# Tuning a minibinder against ParE

The target is the plasmid stabilization system protein ParE from Hyphomicrobiales.

Target sequence: MVQVTVAATADADTASILSDLETKAGKATAARYNSLFESVYDRLADYPDSGPLRQALGPNIRIGIVPPYIIIYRHVAADDTVTILRIVHGRREIASRLLGDRS

Starting binder: MSESMKKFIEAAEETLKNVEYQFGGIEGVDLNIAKRLLKSLIKIAKKSENLYDLAIKLEERYPGLFDEDPEDEETGNLILIIFVILEQM

Predicted starting complex, target first:
């Protein structure tokens, strides 16, 4: 339905994630996660607004999920395009944010 | 209880209230499991002094939560839930 485009930043994120997965868990696991990312992209083509807007991340920004990875994407209805902007390593991100707060 | 911890609990309770909007339609997320994890998270959060203390308690309850091994589906889902909460603070 809508076109899903992967930005260069997200391509780099994906390459890094799959390389880390291959090193830590082997080629089969890395291939499985690559398929999971593609499955999310296929779903976003049909349901581009499936998650709520995440205003703190920017205008028209939403998230998709392959736990523990977080897919940050933008949907611009005027262009009928979903752009995958970043893929965040969720465990690393959450550890940093929680353990950095000693209030 | 720190101000950040109070805001976290408030955001977590709001997320639970809107769990279907926040997580419905996301492939790989079971809403019943998400509700259960979110309720557990809130209980632990209410006993925590600050976000650091929360992280320590969560690691005890969910061993491997912050390990960089992606294979644990439950802790992976919990990481997602925490991310959504933090983005609402």
């Amino acid at each position: 339905m809508v076109q899903v485009t992967v930005a260069a930043t997200a391509d780099a994120d994906t390459a890094s994630i799959l390389s880390d997965l291959e090193t830590k868990a082997g080629k089969a696991t890395a291939a499985r996660y690559n398929s999971l990312f593609e499955s999310v992209y296929d779903r976003l083509a049909d349901y581009p607004d499936s998650g709520p807007l995440r205003q703190a991340l920017g205008p028209n920004i939403r998230i998709g999920i392959v736990p523990p990875y977080i897919i940050i994407y933008r949907h611009v209805a005027a262009d009928d395009t979903v752009t995958i902007l970043r893929i965040v390593h969720g465990r690393r991100e959450i550890a940093s944010r929680l353990l950095g707060d000693r209030s | 209880m720190s101000e950040s911890m109070k805001k976290f609990i408030e955001a977590a309770e709001e997320t639970l209230k809107n769990v279907e909007y926040q997580f419905g339609g996301i492939e790989g997320v079971d809403l019943n499991i998400a509700k259960r994890l979110l309720k557990s998270l809130i209980k632990i959060a209410k006993k925590s002094e600050n976000l650091y203390d929360l992280a320590i308690k969560l690691e005890e309850r969910y061993p491997g939560l912050f390990d960089e091994d992606p294979e644990d589906e439950e802790t992976g889902n919990l990481i997602l839930i925490i991310f959504v909460i933090l983005e609402q603070m």

All structures and effects on binding described here come from computer predictions rather than laboratory measurements.

## Trial 1: I79→N

The binder's I79, on helix 4, rests against ParE's G90, R91 and I94. Does I79→N make the binder stickier?

No, it is predicted to be less sticky, and no reliable bound arrangement emerges. A polar amide probably suits this greasy contact poorly.

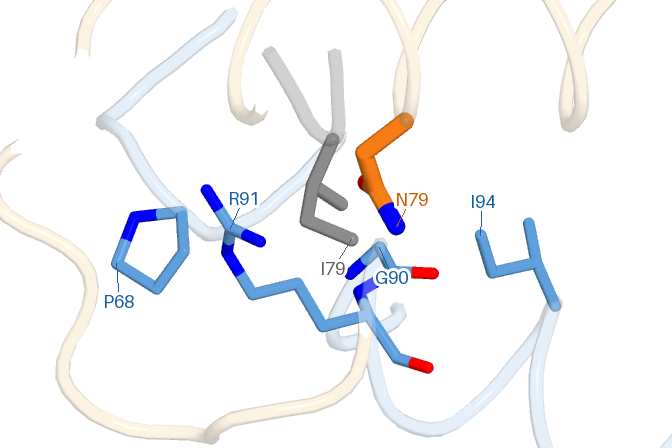
I79→N near ParE's G90, R91 and I94, with the old side chain gray, the new one orange and target residues blue. Here and below, any dashes link polar atoms that lie close in one sampled model; the text goes by what most predictions agree on, which may be fewer bonds.

## Trial 2: I26→V + L65→M

In the binder's loops, I26 touches ParE's I65, and L65's backbone hydrogen-bonds to ParE's R91. After I26→V + L65→M, how well does it bind?

Less well, the prediction says. Methionine keeps the backbone bond, but the shorter valine has no stable contact, which may explain the decline.

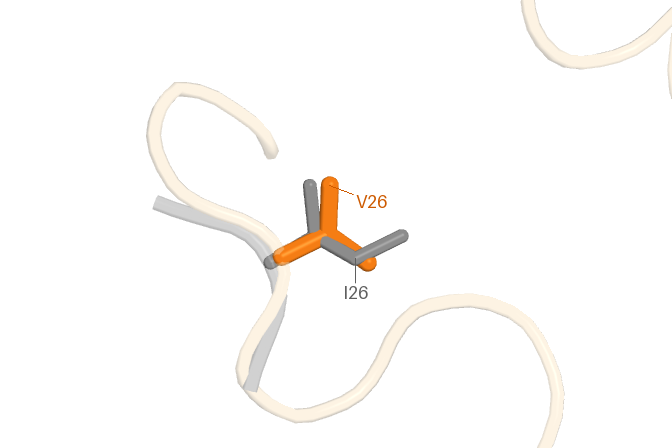
I26→V, with the old binder overlaid on the new pose and no target residue close enough to draw.

## Trial 3: Y52→F + E71→D

The binder's Y52, on helix 3, lies along ParE's L98, L99, D101 and R102, while loop residue E71 pairs with ParE's R32. Would Y52→F + E71→D make the complex more or less stable?

Less stable, as modelled. F52 loses ParE's D101 and R102, and D71 shifts its salt bridge to ParE's R91. Either change could be responsible.

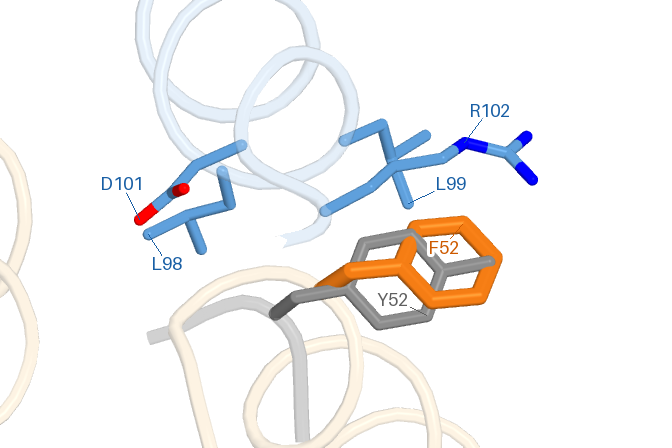
Y52→F beside ParE's L98, L99, D101 and R102.

## Trial 4: Y21→V + G25→V

The binder's Y21, on helix 1, leans on ParE's P52, and loop residue G25 grazes ParE's S50. Is Y21→V + G25→V enhancing, neutral or detrimental?

Detrimental to predicted affinity. V21 loses its partner and V25 adds little. Branched valine may also strain a loop shaped around glycine.

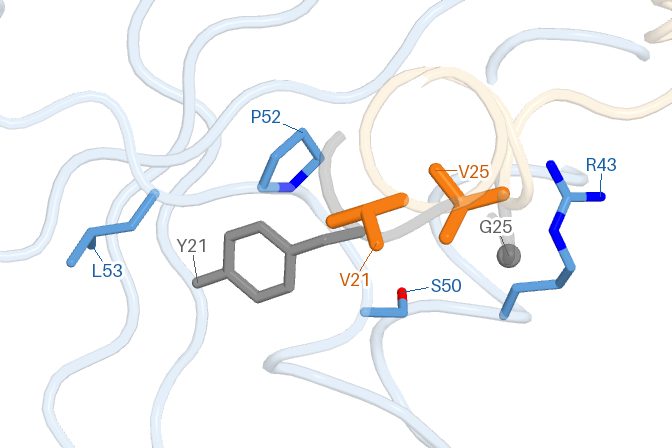
Y21→V + G25→V near ParE's R43, S50, P52 and L53.

## Trial 5: A55→K + P70→N

The binder's A55, on helix 3, meets ParE's L98 and L99, and loop residue P70 meets ParE's L21 and Y33. Should we expect A55→K + P70→N to change binding?

Yes, the prediction improves, and this becomes the parent sequence. K55 also reaches ParE's A95, plausibly through its long hydrocarbon stem, while N70 turns to ParE's R91, adding packing and a backbone hydrogen bond. Neighboring loop contacts rearrange, and neither substitution can take sole credit.

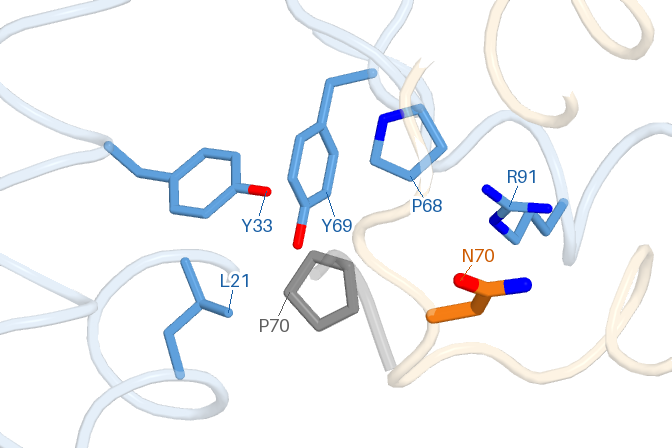
P70→N among ParE's L21, Y33 and R91.

## Trial 6: N50→H + E87→L

The binder's loop residue N50 hydrogen-bonds to the backbone of ParE's R102 and S103, and E87, on helix 4, forms a salt bridge with ParE's R54. Does N50→H + E87→L make the binder stickier?

No, it is predicted to be far less sticky. The salt bridge and the bond to ParE's S103 disappear, suggesting that these polar links matter.

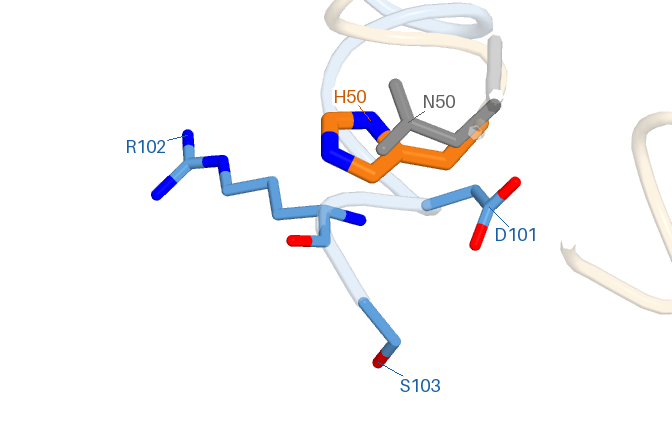
N50→H beside ParE's D101, R102 and S103.

## Trial 7: Q22→Y + N50→S

The binder's Q22, on helix 1, hydrogen-bonds to ParE's R54, while N50 holds ParE's tail. After Q22→Y + N50→S, how well does it bind?

Much less well, by prediction. Y22 retains only its backbone bond, and serine, perhaps too short, lets go of the tail.

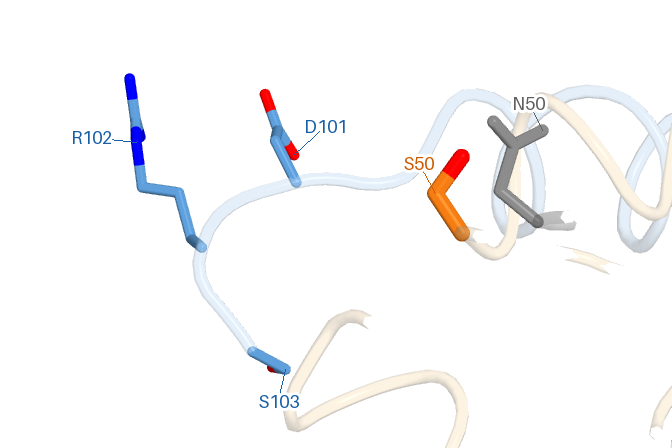
N50→S near ParE's D101, R102 and S103.

## Trial 8: E71→M + I82→M

The binder's E71 contacts ParE's R32 and Y33, and I82, on helix 4, touches ParE's I94. Would E71→M + I82→M make the complex more or less stable?

About equally stable in the model, so the parent sequence stays. M71 lies against ParE's Y33, P68 and Y69, possibly offsetting the lost salt bridge, and M82 keeps the old contact.

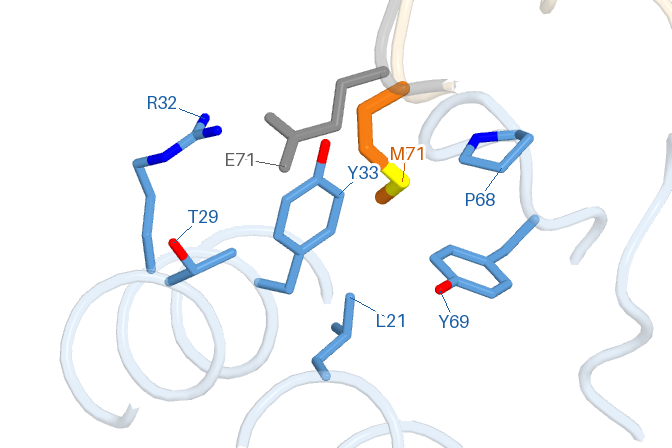
E71→M among ParE's R32, Y33, P68 and Y69.

## Trial 9: G64→Q + F66→E

In a binder loop, G64 brushes ParE's R91, and F66 nestles against ParE's I94, A95 and L98. Is G64→Q + F66→E enhancing, neutral or detrimental?

Strongly detrimental to predicted affinity, leaving no dependable pose. Putting a charge on a hydrophobic patch is a likely cause, though losing glycine's flexibility could contribute.

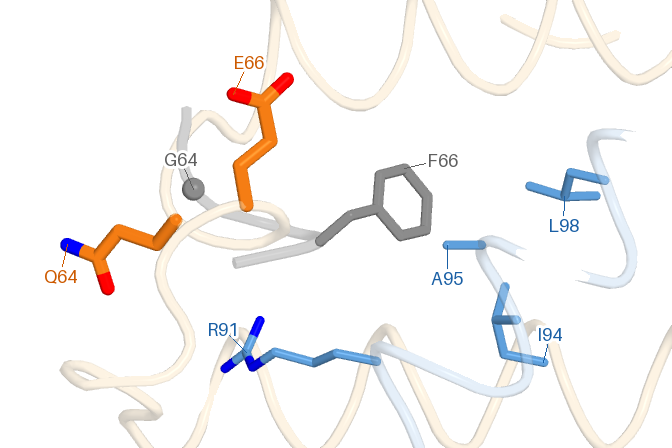
G64→Q + F66→E overlaid on the earlier pose, near ParE's R91, I94, A95 and L98.

## Trial 10: L51→A + V84→A

The binder's L51, on helix 3, touches ParE's L98 and D101, and V84, on helix 4, touches ParE's R54. Should L51→A + V84→A leave binding intact or change it?

Predicted binding changes greatly for the worse, and the binder's placement becomes uncertain. Both alanines remove nonpolar bulk that probably supports the interface.

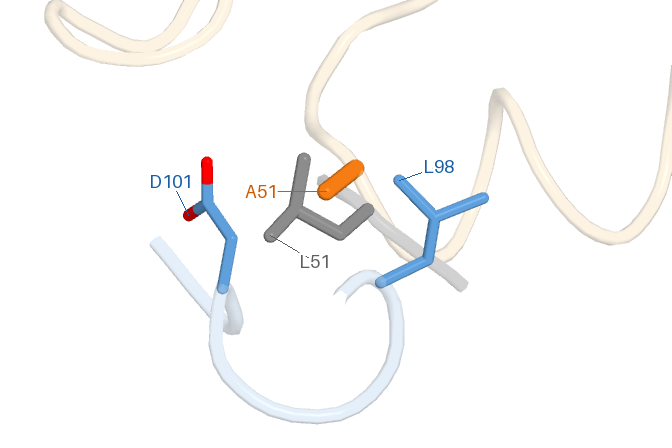
L51→A beside ParE's L98 and D101.

## Trial 11: S4→G + Y21→F

On the binder's helix 1, S4 touches ParE's D101, and Y21 now only skims ParE's P52 and L53. Does S4→G + Y21→F make the binder stickier?

No, it is predicted to be about equally sticky and is not kept. Both new residues make only glancing contact, so the missing hydroxyls seem dispensable.

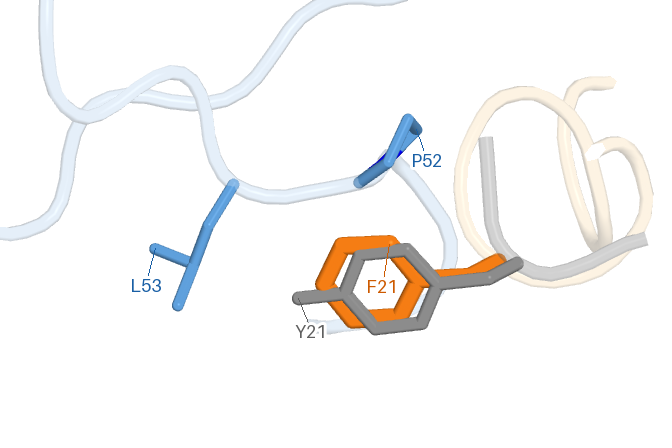
Y21→F near ParE's P52 and L53.

## Trial 12: S4→K + I26→M

The binder's S4 sits against ParE's D101, and I26 now against ParE's G64. After S4→K + I26→M, how well does it bind?

Better, the prediction says, making this the parent sequence. M26 spreads across ParE's P52, I63 and G64. K4 still touches ParE's D101, which gains a backbone bond to the binder's L51. Methionine's reach and lysine's complementary charge could both help.

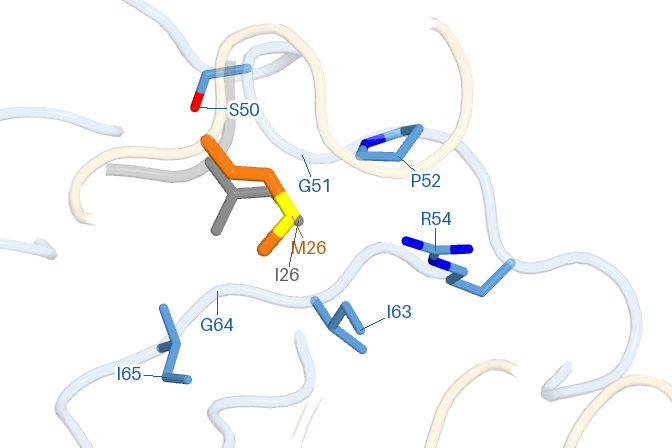
I26→M among ParE's P52, I63 and G64.

## Trial 13: D67→Y + I79→L

The binder's loop residue D67 grazes ParE's R91, while I79 fits against ParE's G90, R91 and I94. Would D67→Y + I79→L make the complex more or less stable?

Far less stable, as computed. Y67 remains peripheral, and L79 loses ParE's G90. Leucine is similarly greasy, so its different branching may be the problem.

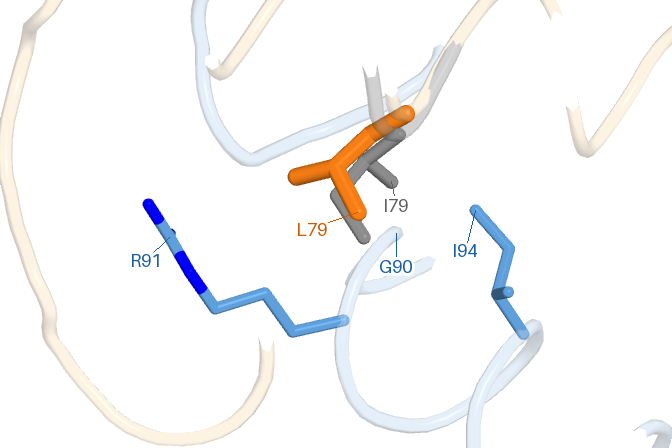
I79→L beside ParE's G90, R91 and I94.

## Trial 14: G76→F

The binder's G76, on helix 4, scarcely reaches ParE's I65, P67 and R91. Is G76→F enhancing, neutral or detrimental?

Enhancing for predicted affinity, so it joins the parent sequence. The ring settles against ParE's I65, P67, P68 and I70. Covering this hydrophobic surface apparently outweighs contacts lost by the binder's M26 and E27.

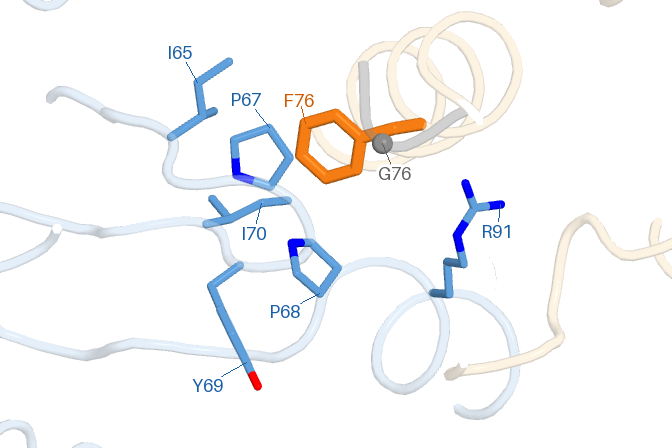
G76→F among ParE's I65, P67, P68 and I70.

## Trial 15: I79→L + F83→Y

On the binder's helix 4, I79 meets ParE's G90, R91 and I94, and F83 meets ParE's L57, I70 and I94. Should we expect I79→L + F83→Y to change binding?

Yes, it is predicted to get much worse. L79 again loses ParE's G90, and Y83 loses ParE's L57. Leucine is a repeat suspect, but tyrosine's hydroxyl may also suit these oily surroundings poorly.

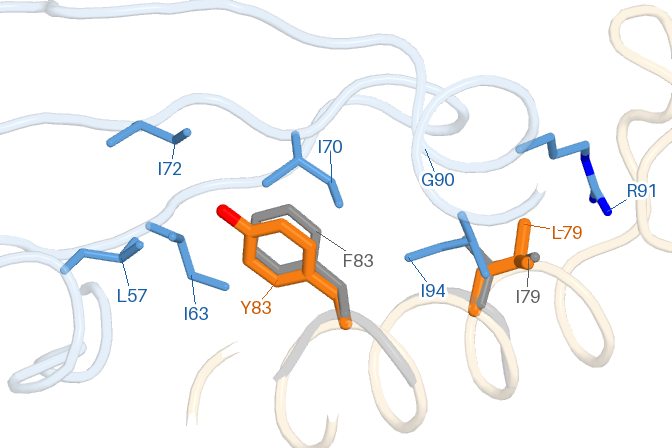
I79→L + F83→Y near ParE's L57, I70, G90 and I94.

## Trial 16: L51→A + D72→E

The binder's L51 contacts ParE's L98 and D101, and loop residue D72 bonds through its backbone to ParE's R91. Does L51→A + D72→E make the binder stickier?

No, far less sticky in the model. E72 keeps its bond, but the binder's A51, S2, K4 and N50 all lose contacts with ParE's D101. Leucine's bulk may help position the target's tail.

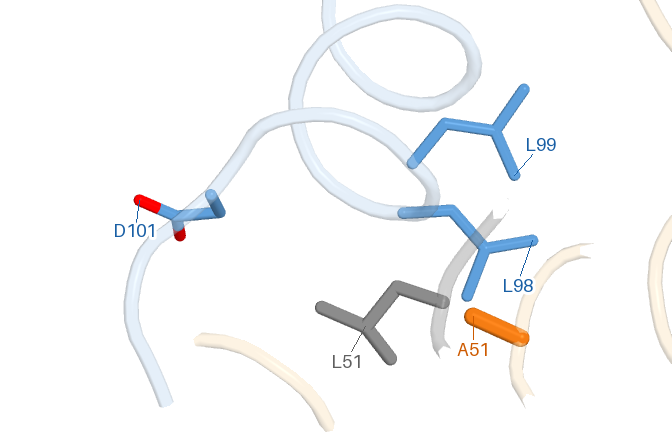
L51→A near ParE's L98, L99 and D101.

## Trial 17: N50→T + I82→L

The binder's N50 holds ParE's D101, R102 and S103, and I82 touches ParE's I94. After N50→T + I82→L, how well does it bind?

About as well, by prediction, so the parent sequence stays. Both positions keep their packing, and T50 hydrogen-bonds to the backbone of ParE's D101, perhaps compensating for asparagine's lost bonds.

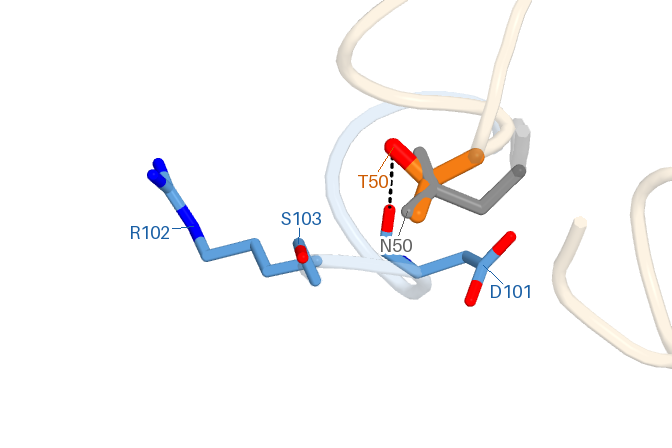
N50→T beside ParE's D101, R102 and S103.

## Trial 18: L51→I + L86→A

The binder's L51 lies against ParE's L98 and D101, and L86, on helix 4, against ParE's R97. Would L51→I + L86→A make the complex more or less stable?

Much less stable, as modelled. I51 loses ParE's D101, and A86 hardly reaches ParE's R97. The loosened tail suggests that leucine's shape matters at binder position 51, although it is never changed alone.

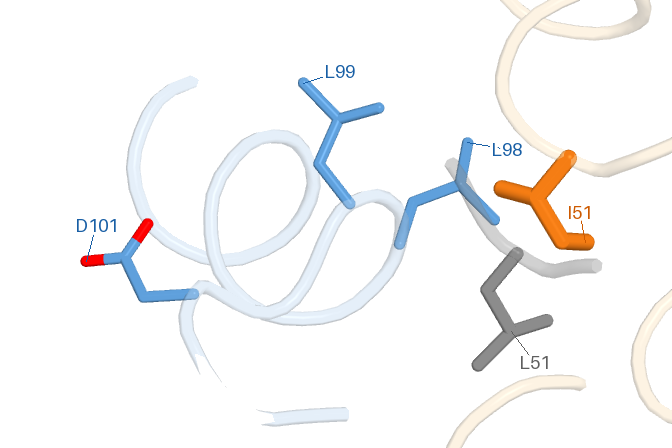
L51→I near ParE's L98, L99 and D101.

## The resulting design

The best design comes from trial 14 and carries S4→K + I26→M + A55→K + P70→N + G76→F. It is predicted to bind far better than the start, with a confidently modelled interface.

Final sequence: MSEKMKKFIEAAEETLKNVEYQFGGMEGVDLNIAKRLLKSLIKIAKKSENLYDLKIKLEERYPGLFDEDNEDEETFNLILIIFVILEQM

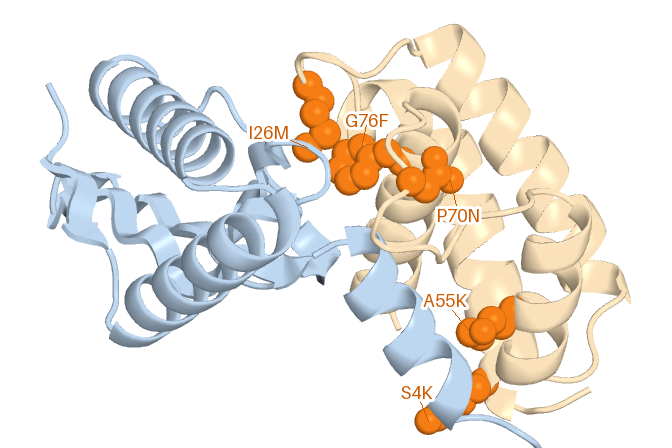
The final complex, with ParE pale blue, the binder pale orange and side chains changed from the start as orange spheres.

## What ParE wants from a binder

The predictions favor a closely fitted hydrophobic face on binder helix 4. F76, the only substitution shown to help alone, covers the surface around ParE's I65 and P67. The binder's I79 and F83, with loop residue F66, gather around ParE's I94.

They also favor holding ParE's tail with the binder's L51, Y52 and a hydrogen-bonding asparagine or threonine at position 50. The binder's loop backbone engages ParE's R91, and its Q22 bonds to ParE's R54. The binder's K55 with N70, and K4 with M26, are favored as pairs, while positions 71 and 82 appear to tolerate some change.

The predictions argue against polar or charged replacements on the hydrophobic face, shortened contact residues, and swapping leucine and isoleucine at binder positions 51 and 79, though most of these warnings rest on paired substitutions.